Shaping a minibinder against a DUF2384 domain

The surface we are covering belongs to a DUF2384 domain-containing protein from the Telluria group. It combines a helical stretch near the start of the chain with helices and loops toward the end, and mixes hydrophobic side chains with charged ones. Our binder is a helical protein of 77 residues. Every structure and binding effect here is a model's prediction, not an experimental finding.

Target sequence: MEPIRESNKRLLAEFAVKERKRIVELAASGQLVELVRMAEQLGVTPQAVLDAEATCRIFSLEGINGKLYPAFYASTRLNRVLLEAVSSRLDRLPGASKWQFFTTPRLSLGGKTPIEALEAGENDLVVAAAAAFMEG

Starting binder: MSEREELAELVIDYIADNYPAPITEEKVEELRKILYEALGSLEKFLRTFYSILRKLKLVAPYERPILEHIEKVFEEE

Backbone model:
Amino acid sequence: MEPIRESNKRLLAEFAVKERKRIVELAASGQLVELVRMAEQLGVTPQAVLDAEATCRIFSLEGINGKLYPAFYASTRLNRVLLEAVSSRLDRLPGASKWQFFTTPRLSLGGKTPIEALEAGENDLVVAAAAAFMEG
Amino acid sequence: MSEREELAELVIDYIADNYPAPITEEKVEELRKILYEALGSLEKFLRTFYSILRKLKLVAPYERPILEHIEKVFEEE
């Protein structure tokens, strides 16, 4: 079965490259930001961001030069308390999985991403989507 | 081997590559059974995948591309 395992090894390596490129692109567009920038955008100290991460109110992704944080936590179009509550419900998942939840269109949300649904005020639907995502 | 069965094997290799110790043949067969039982629907397969990651407390590097691939395989079949 070496041919299948070697093929899978190559495909997984391609996935890793693709994800790193996507992270770089998200950082370049300002959708993911470094710790100091996240703190500036939230109007808090860098330590407060680290504390929020430690309590699962926000999350980070691993970038090329360290942790990156979703800029949507500083969005003026979102209720931050609710966003942090939804984030806390995902507390056992890796940051990449949480990013996937928030940014993937979902049929239960009428084709909106959870971020878009939160912006539209569909708070109960997003909470239900988070609960369904976790029940697996 | 069907495309969905090949996907299950890919997911097993993904887990094995990110496991903190050499994965045993017994664990591999356990994962295969669980994933093959979930091949009937995208929703069940994804729930099974995340359940495995949570139970193993794995860091999930490059998870988004593998999730996109999972969705594509189920969409095409």

Mutations are always in the binder. Each mutant is built on the current lead and compared with it, beginning with the starting design.

1. P61R is predicted to be neutral. Neither proline nor arginine makes a lasting contact with the target from this loop position, which may be why so different a side chain changes so little. We keep the starting design.

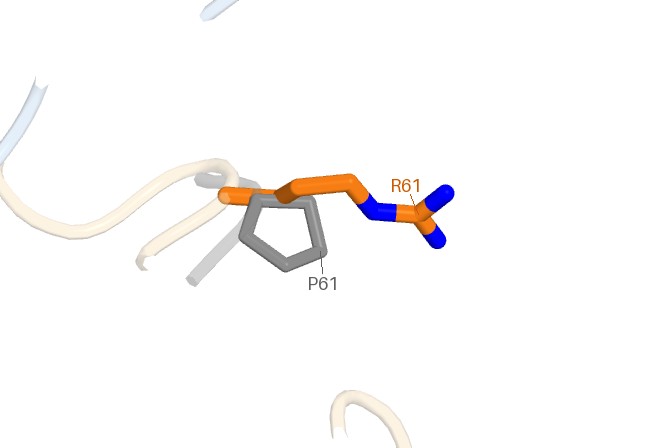
P61R, with no target residue near enough to draw; close-ups show the old side chain in gray, the new one in orange and target residues in blue. Dashes in these pictures mark polar contacts in a single prediction; the text counts only contacts that most of the models share.

2. L53I with I66L gives a predicted gain. In helix 3, isoleucine reaches target P94, which leucine did not. In helix 4, position 66 stays against target F15, and elsewhere binder E6 picks up target I4. A better hydrophobic fit is plausible, though we cannot credit either mutation alone. This becomes the current lead.

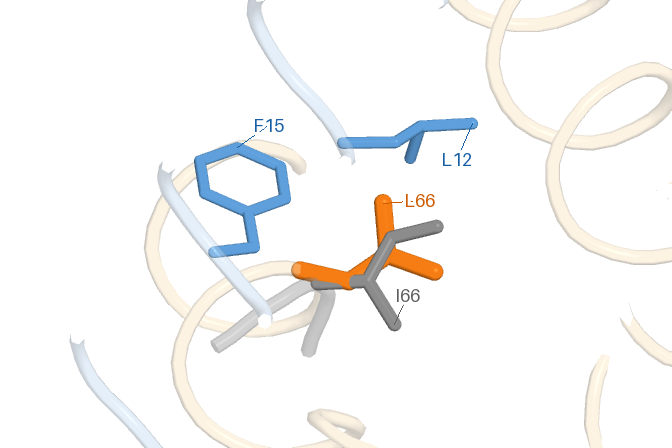
I66L beside target L12 and F15.

3. I53V with L66H produces a large predicted loss. The model no longer places the binder reliably, so we have no new contacts to read. Valine shortens the side chain that reached target P94, and histidine brings polar atoms to the spot against target F15. Either could be costly.

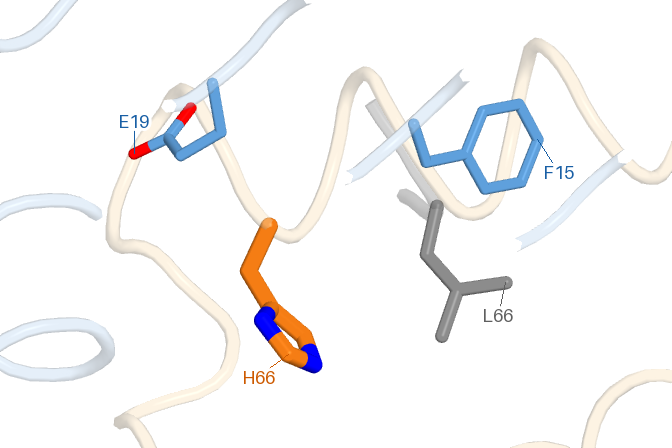
L66H near target F15 and E19, with the mutant laid onto the earlier design's pose.

4. E6L with Y62L is predicted to weaken binding. Position 6, in helix 1, touches target I4 either way. The loop tyrosine, however, lay across target L12, F15, A16 and E19, whereas leucine ends up by target S97. Binder R54 gains target M134, but losing the ring's broad footprint may matter more.

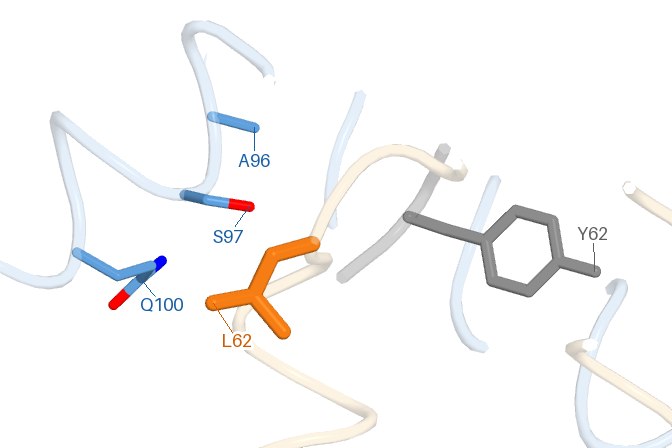
Y62L with target A96, S97 and Q100, the old binder laid onto the new pose.

5. L10Q with A60I comes out far behind in the prediction, with no dependable binding geometry. Binder L10, in helix 1, nestled against target N8, L11 and L12, a largely hydrophobic site that would suit an amide poorly. Binder A60 only grazed target P94, A96 and S97 from its loop. This pair cannot separate the two effects.

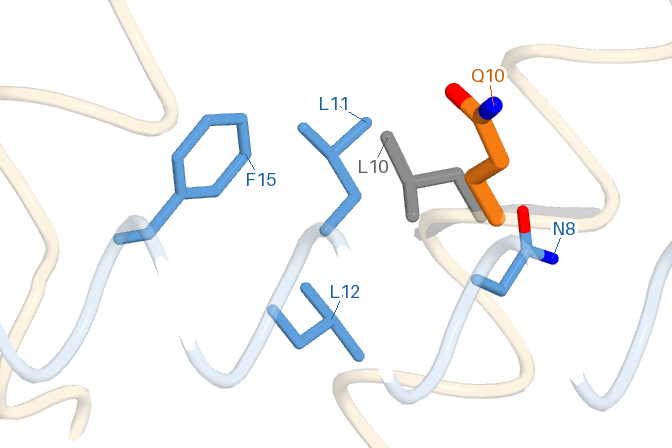
L10Q among target N8, L11, L12 and F15, with the mutant laid onto the earlier design's pose.

6. K57R with P61R is predicted to be beneficial. Of these loop arginines, R61 still has no partner and R57 sits near target R92, a like charge, so their contacts do not explain the gain. Binder R54 now lies against target M134 and hydrogen-bonds to its backbone, suggesting an indirect effect. Both mutations enter the current lead.

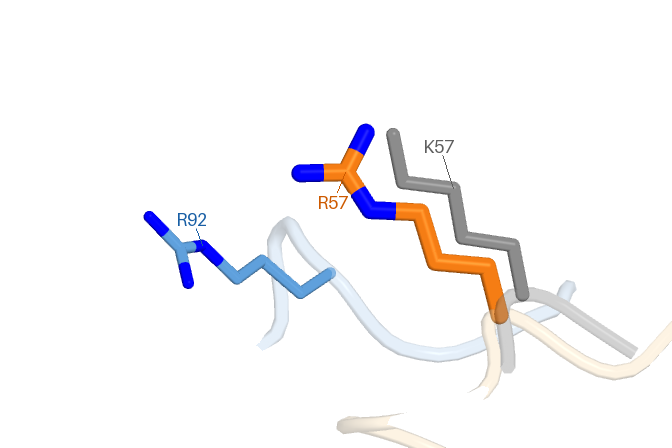
K57R beside target R92.

7. Y14S is predicted to bind more weakly. Serine in helix 1 still touches target L12, but offers much less surface than a ring. Binder Y62 also loses target E19, and binder R64 loses its hydrogen bond to target T103. The tyrosine may therefore help seat the wider interface, and it stays.

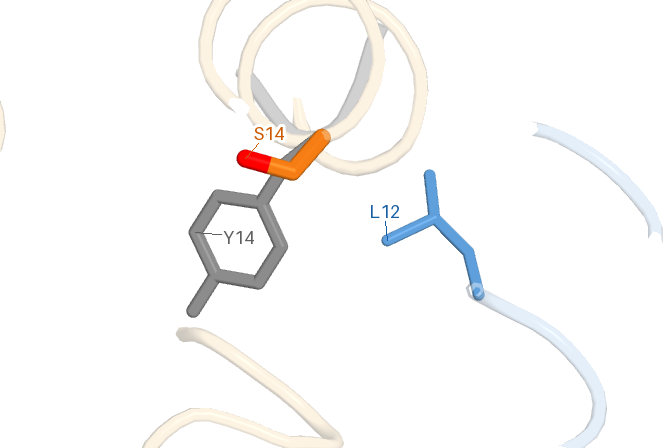
Y14S beside target L12.

8. A60I, now alone, makes essentially no predicted difference. Isoleucine keeps alanine's contact with target P94 and adds target A96, so there seems to be room here but little reward for filling it. That points to L10Q as the likelier problem in mutant 5, although the lead has changed since. We keep alanine.

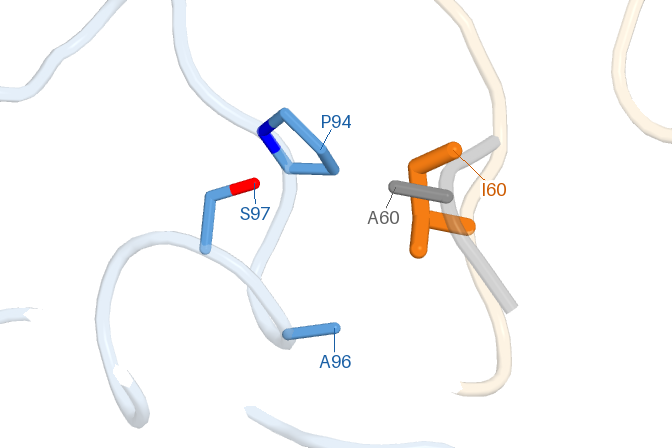
A60I near target P94, A96 and S97.

9. E68D is predicted to strengthen binding. Yet the shorter acid, in helix 4, gives up a salt bridge with target K18. Meanwhile binder E63 gains a hydrogen bond to the backbone of target S97 and a contact with target Q100, binder R57 is no longer close to target R92, and binder R64 loses its bond to target T103. Perhaps a small resettling is worth more than the salt bridge. We carry D68 forward.

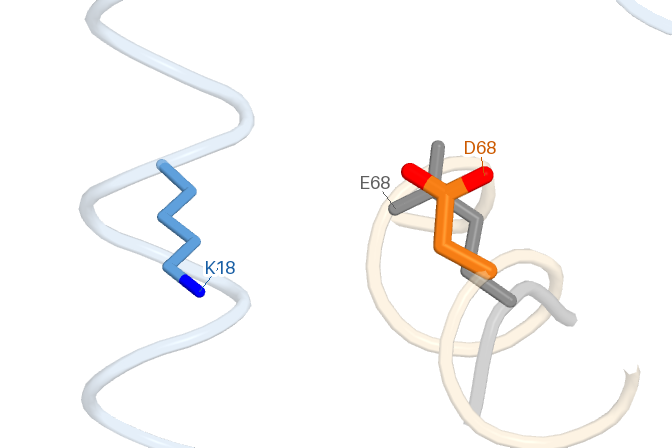
E68D beside target K18.

10. V59A with H69Y comes out ahead in the prediction. Loop position 59 only brushes target P94 with either residue. In helix 4, histidine touched target F15, while tyrosine covers both F15 and L11, and binder L10 now reaches F15 too. Fuller burial of this hydrophobic patch is a reasonable explanation, though the mutations are not separated. Both join the current lead.

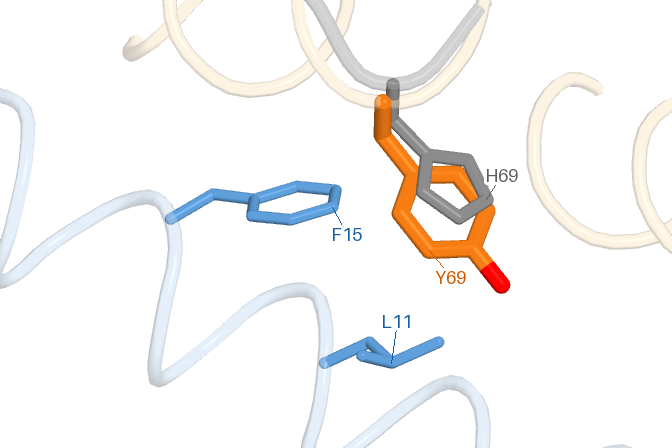
H69Y beside target L11 and F15.

11. R32D with Y62K is predicted to be strongly deleterious, and the model finds no convincing placement. Aspartate in helix 2 removes a positive charge near target R5, which sounds helpful. But lysine replaces the ring spanning target L12, F15, A16 and E19 with a flexible, charged chain, and that is the more natural suspect.

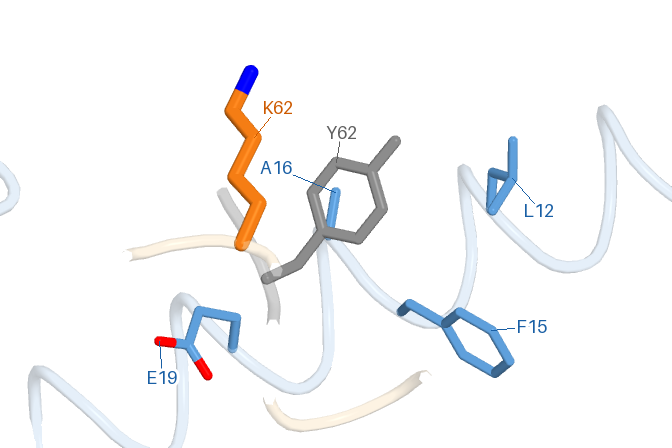
Y62K near target L12, F15, A16 and E19, with the mutant laid onto the earlier design's pose.

12. Y14Q with Y62F brings a large predicted loss. Glutamine still meets target L12, while phenylalanine keeps target F15 and A16 but lets go of L12 and E19. Binder L10 loses target F15, and binder Y50 and E63 lose interactions with target S97. An aromatic ring alone may not suffice at 62, but replacing Y14 was already costly in mutant 7, so we cannot single out the missing hydroxyl.

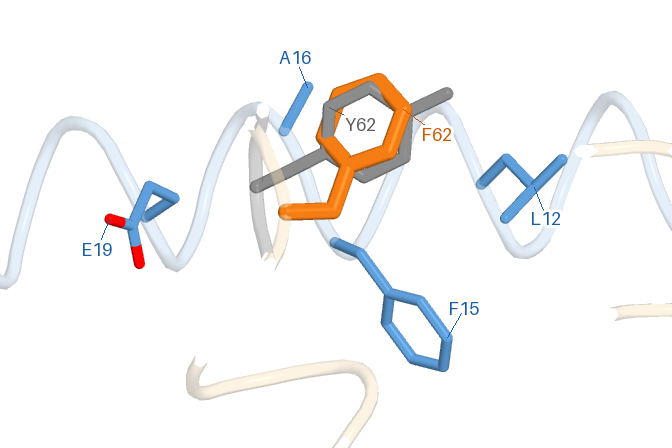
Y62F near target L12, F15, A16 and E19.

13. R54S with A60E is predicted to bind much more weakly. Serine in helix 3 hydrogen-bonds to target R92, but abandons arginine's packing and backbone bond at target M134. Glutamate keeps target P94 and bonds to the backbone of target A96. The new bonds may not repay the loss at M134, or the cost of putting a charge beside a nonpolar patch.

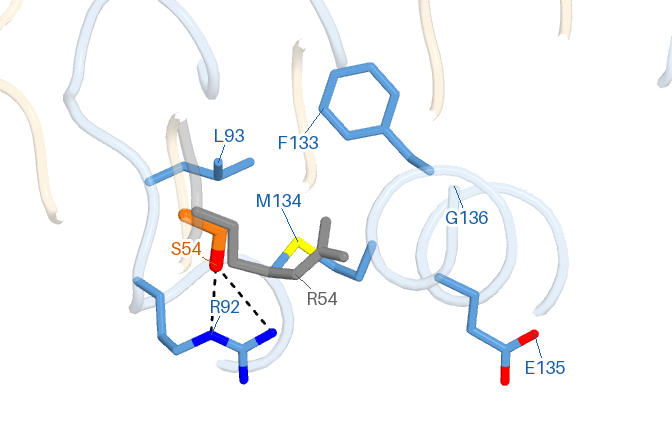
R54S near target R92, L93, F133, M134, E135 and G136.

14. R54E with L67Y comes out behind in the prediction. Glutamate forms a salt bridge with target R92, and tyrosine in helix 4 adds target T104 to leucine's contact with target Q100. But position 54 again leaves target M134, binder L10 loses target F15, and binder E63 loses Q100. Both replacements of R54 are consistent with M134 being the more valuable partner, though neither is tested alone.

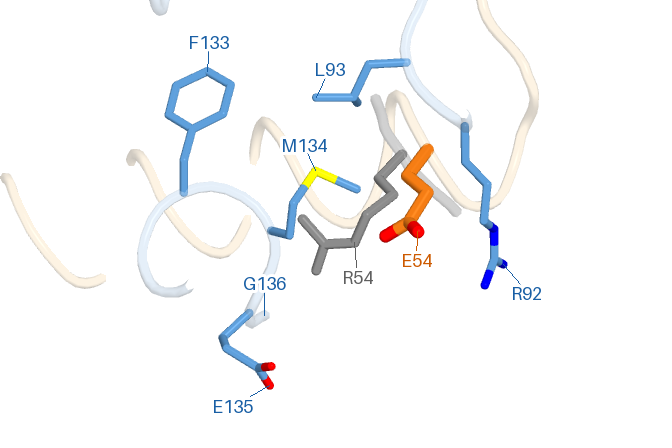
R54E near target R92, L93, F133, M134, E135 and G136.

15. E9D with R47Y is predicted to weaken binding sharply. In helix 1, glutamate made a salt bridge with target R5; aspartate, apparently too short, merely skims target N8. In helix 3, tyrosine touches target G136 as arginine did. Binder E63 also loses its bond to the backbone of target S97. The broken bridge may contribute, but R47Y cannot be excluded.

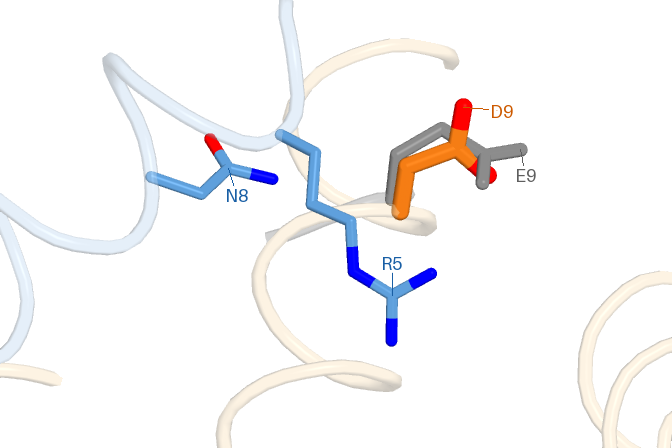
E9D near target R5 and N8.

16. For M1W with D13S, the prediction is a heavy loss. The terminal methionine hardly reached target I4, and tryptophan finds no stable partner. Serine in helix 1 preserves aspartate's hydrogen bond to target N8, and the backbone of binder E9 adds another, but the salt bridge and packing with target R5 disappear. That suggests the charge at 13 matters.

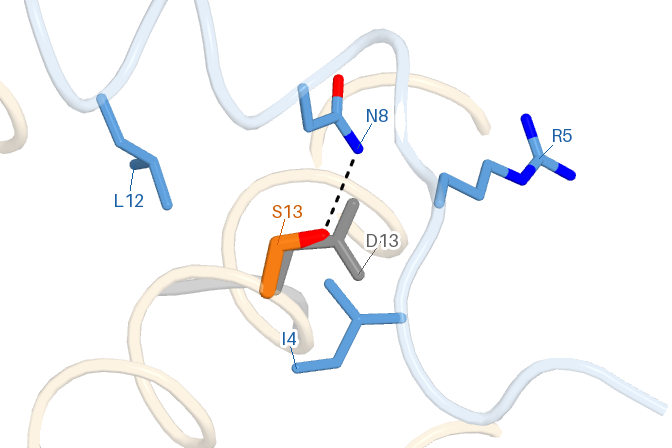
D13S near target I4, R5, N8 and L12.

17. A59V with Y62L falls far behind in the prediction. Valine loses alanine's faint contact with target P94. Leucine holds target F15 and A16 but not L12 or E19, just as phenylalanine did. Binder L10 slips off target F15, and binder E63 loses target Q100 and its backbone bond to target S97. Again, tyrosine's reach may be what is missing.

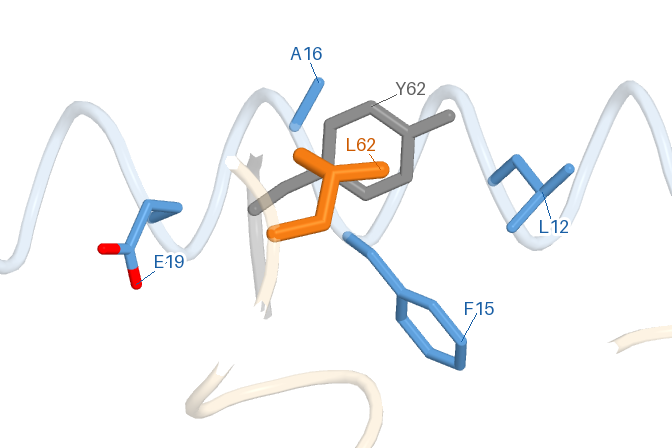
Y62L near target L12, F15, A16 and E19.

18. D13L with R32E is predicted to be deleterious. Leucine rests against target R5 and N8 but can make neither aspartate's salt bridge nor its hydrogen bond. Glutamate removes the like charge near R5 without gaining a partner. Binder L10 loses target F15, and binder E63 loses its backbone bond to target S97. Shape alone seems a poor substitute for the acid at 13.

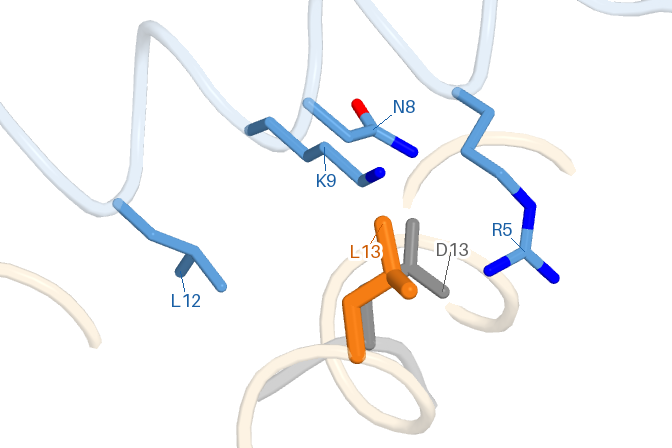
D13L near target R5, N8, K9 and L12.

The best design overall is mutant 10, carrying L53I, K57R, V59A, P61R, I66L, E68D and H69Y. It comes out far ahead of the start in the prediction, with a confidently modelled interface.

Final binder: MSEREELAELVIDYIADNYPAPITEEKVEELRKILYEALGSLEKFLRTFYSIIRKLRLAARYERPLLDYIEKVFEEE

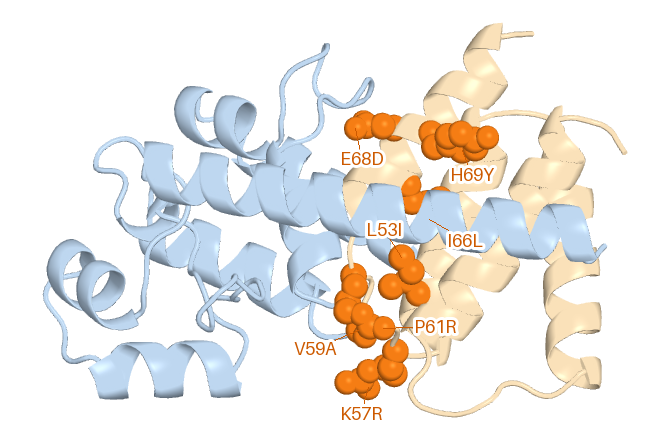
The whole final complex, with the target in pale blue, the binder in pale orange and the side chains that differ from the start as orange spheres.

So what does this target want? The predictions favor hydrophobic and aromatic cover over target L11, L12 and F15, supplied by binder L10, Y14, Y62, P65, L66 and Y69. Every mutant replacing Y62 falls behind, although each carries a second mutation. Next to that patch, they favor acids at binder 9 and 13 to meet target R5, with the longer glutamate at 9.

Across the site, the favored arrangement puts binder I53 against target P94, binder Y50 against target F133, and binder R54 at the backbone of target M134. Binder E63 and R64 supply hydrogen bonds to target S97 and Q100. Binder 60 tolerates isoleucine and 61 tolerates arginine.

The predictions argue against small or polar replacements over the hydrophobic patch, and against stripping away the acids facing target R5. They also caution against chasing salt bridges for their own sake: the mutant that gains one with target R92 falls behind, while the one that gives one up with target K18 comes out ahead.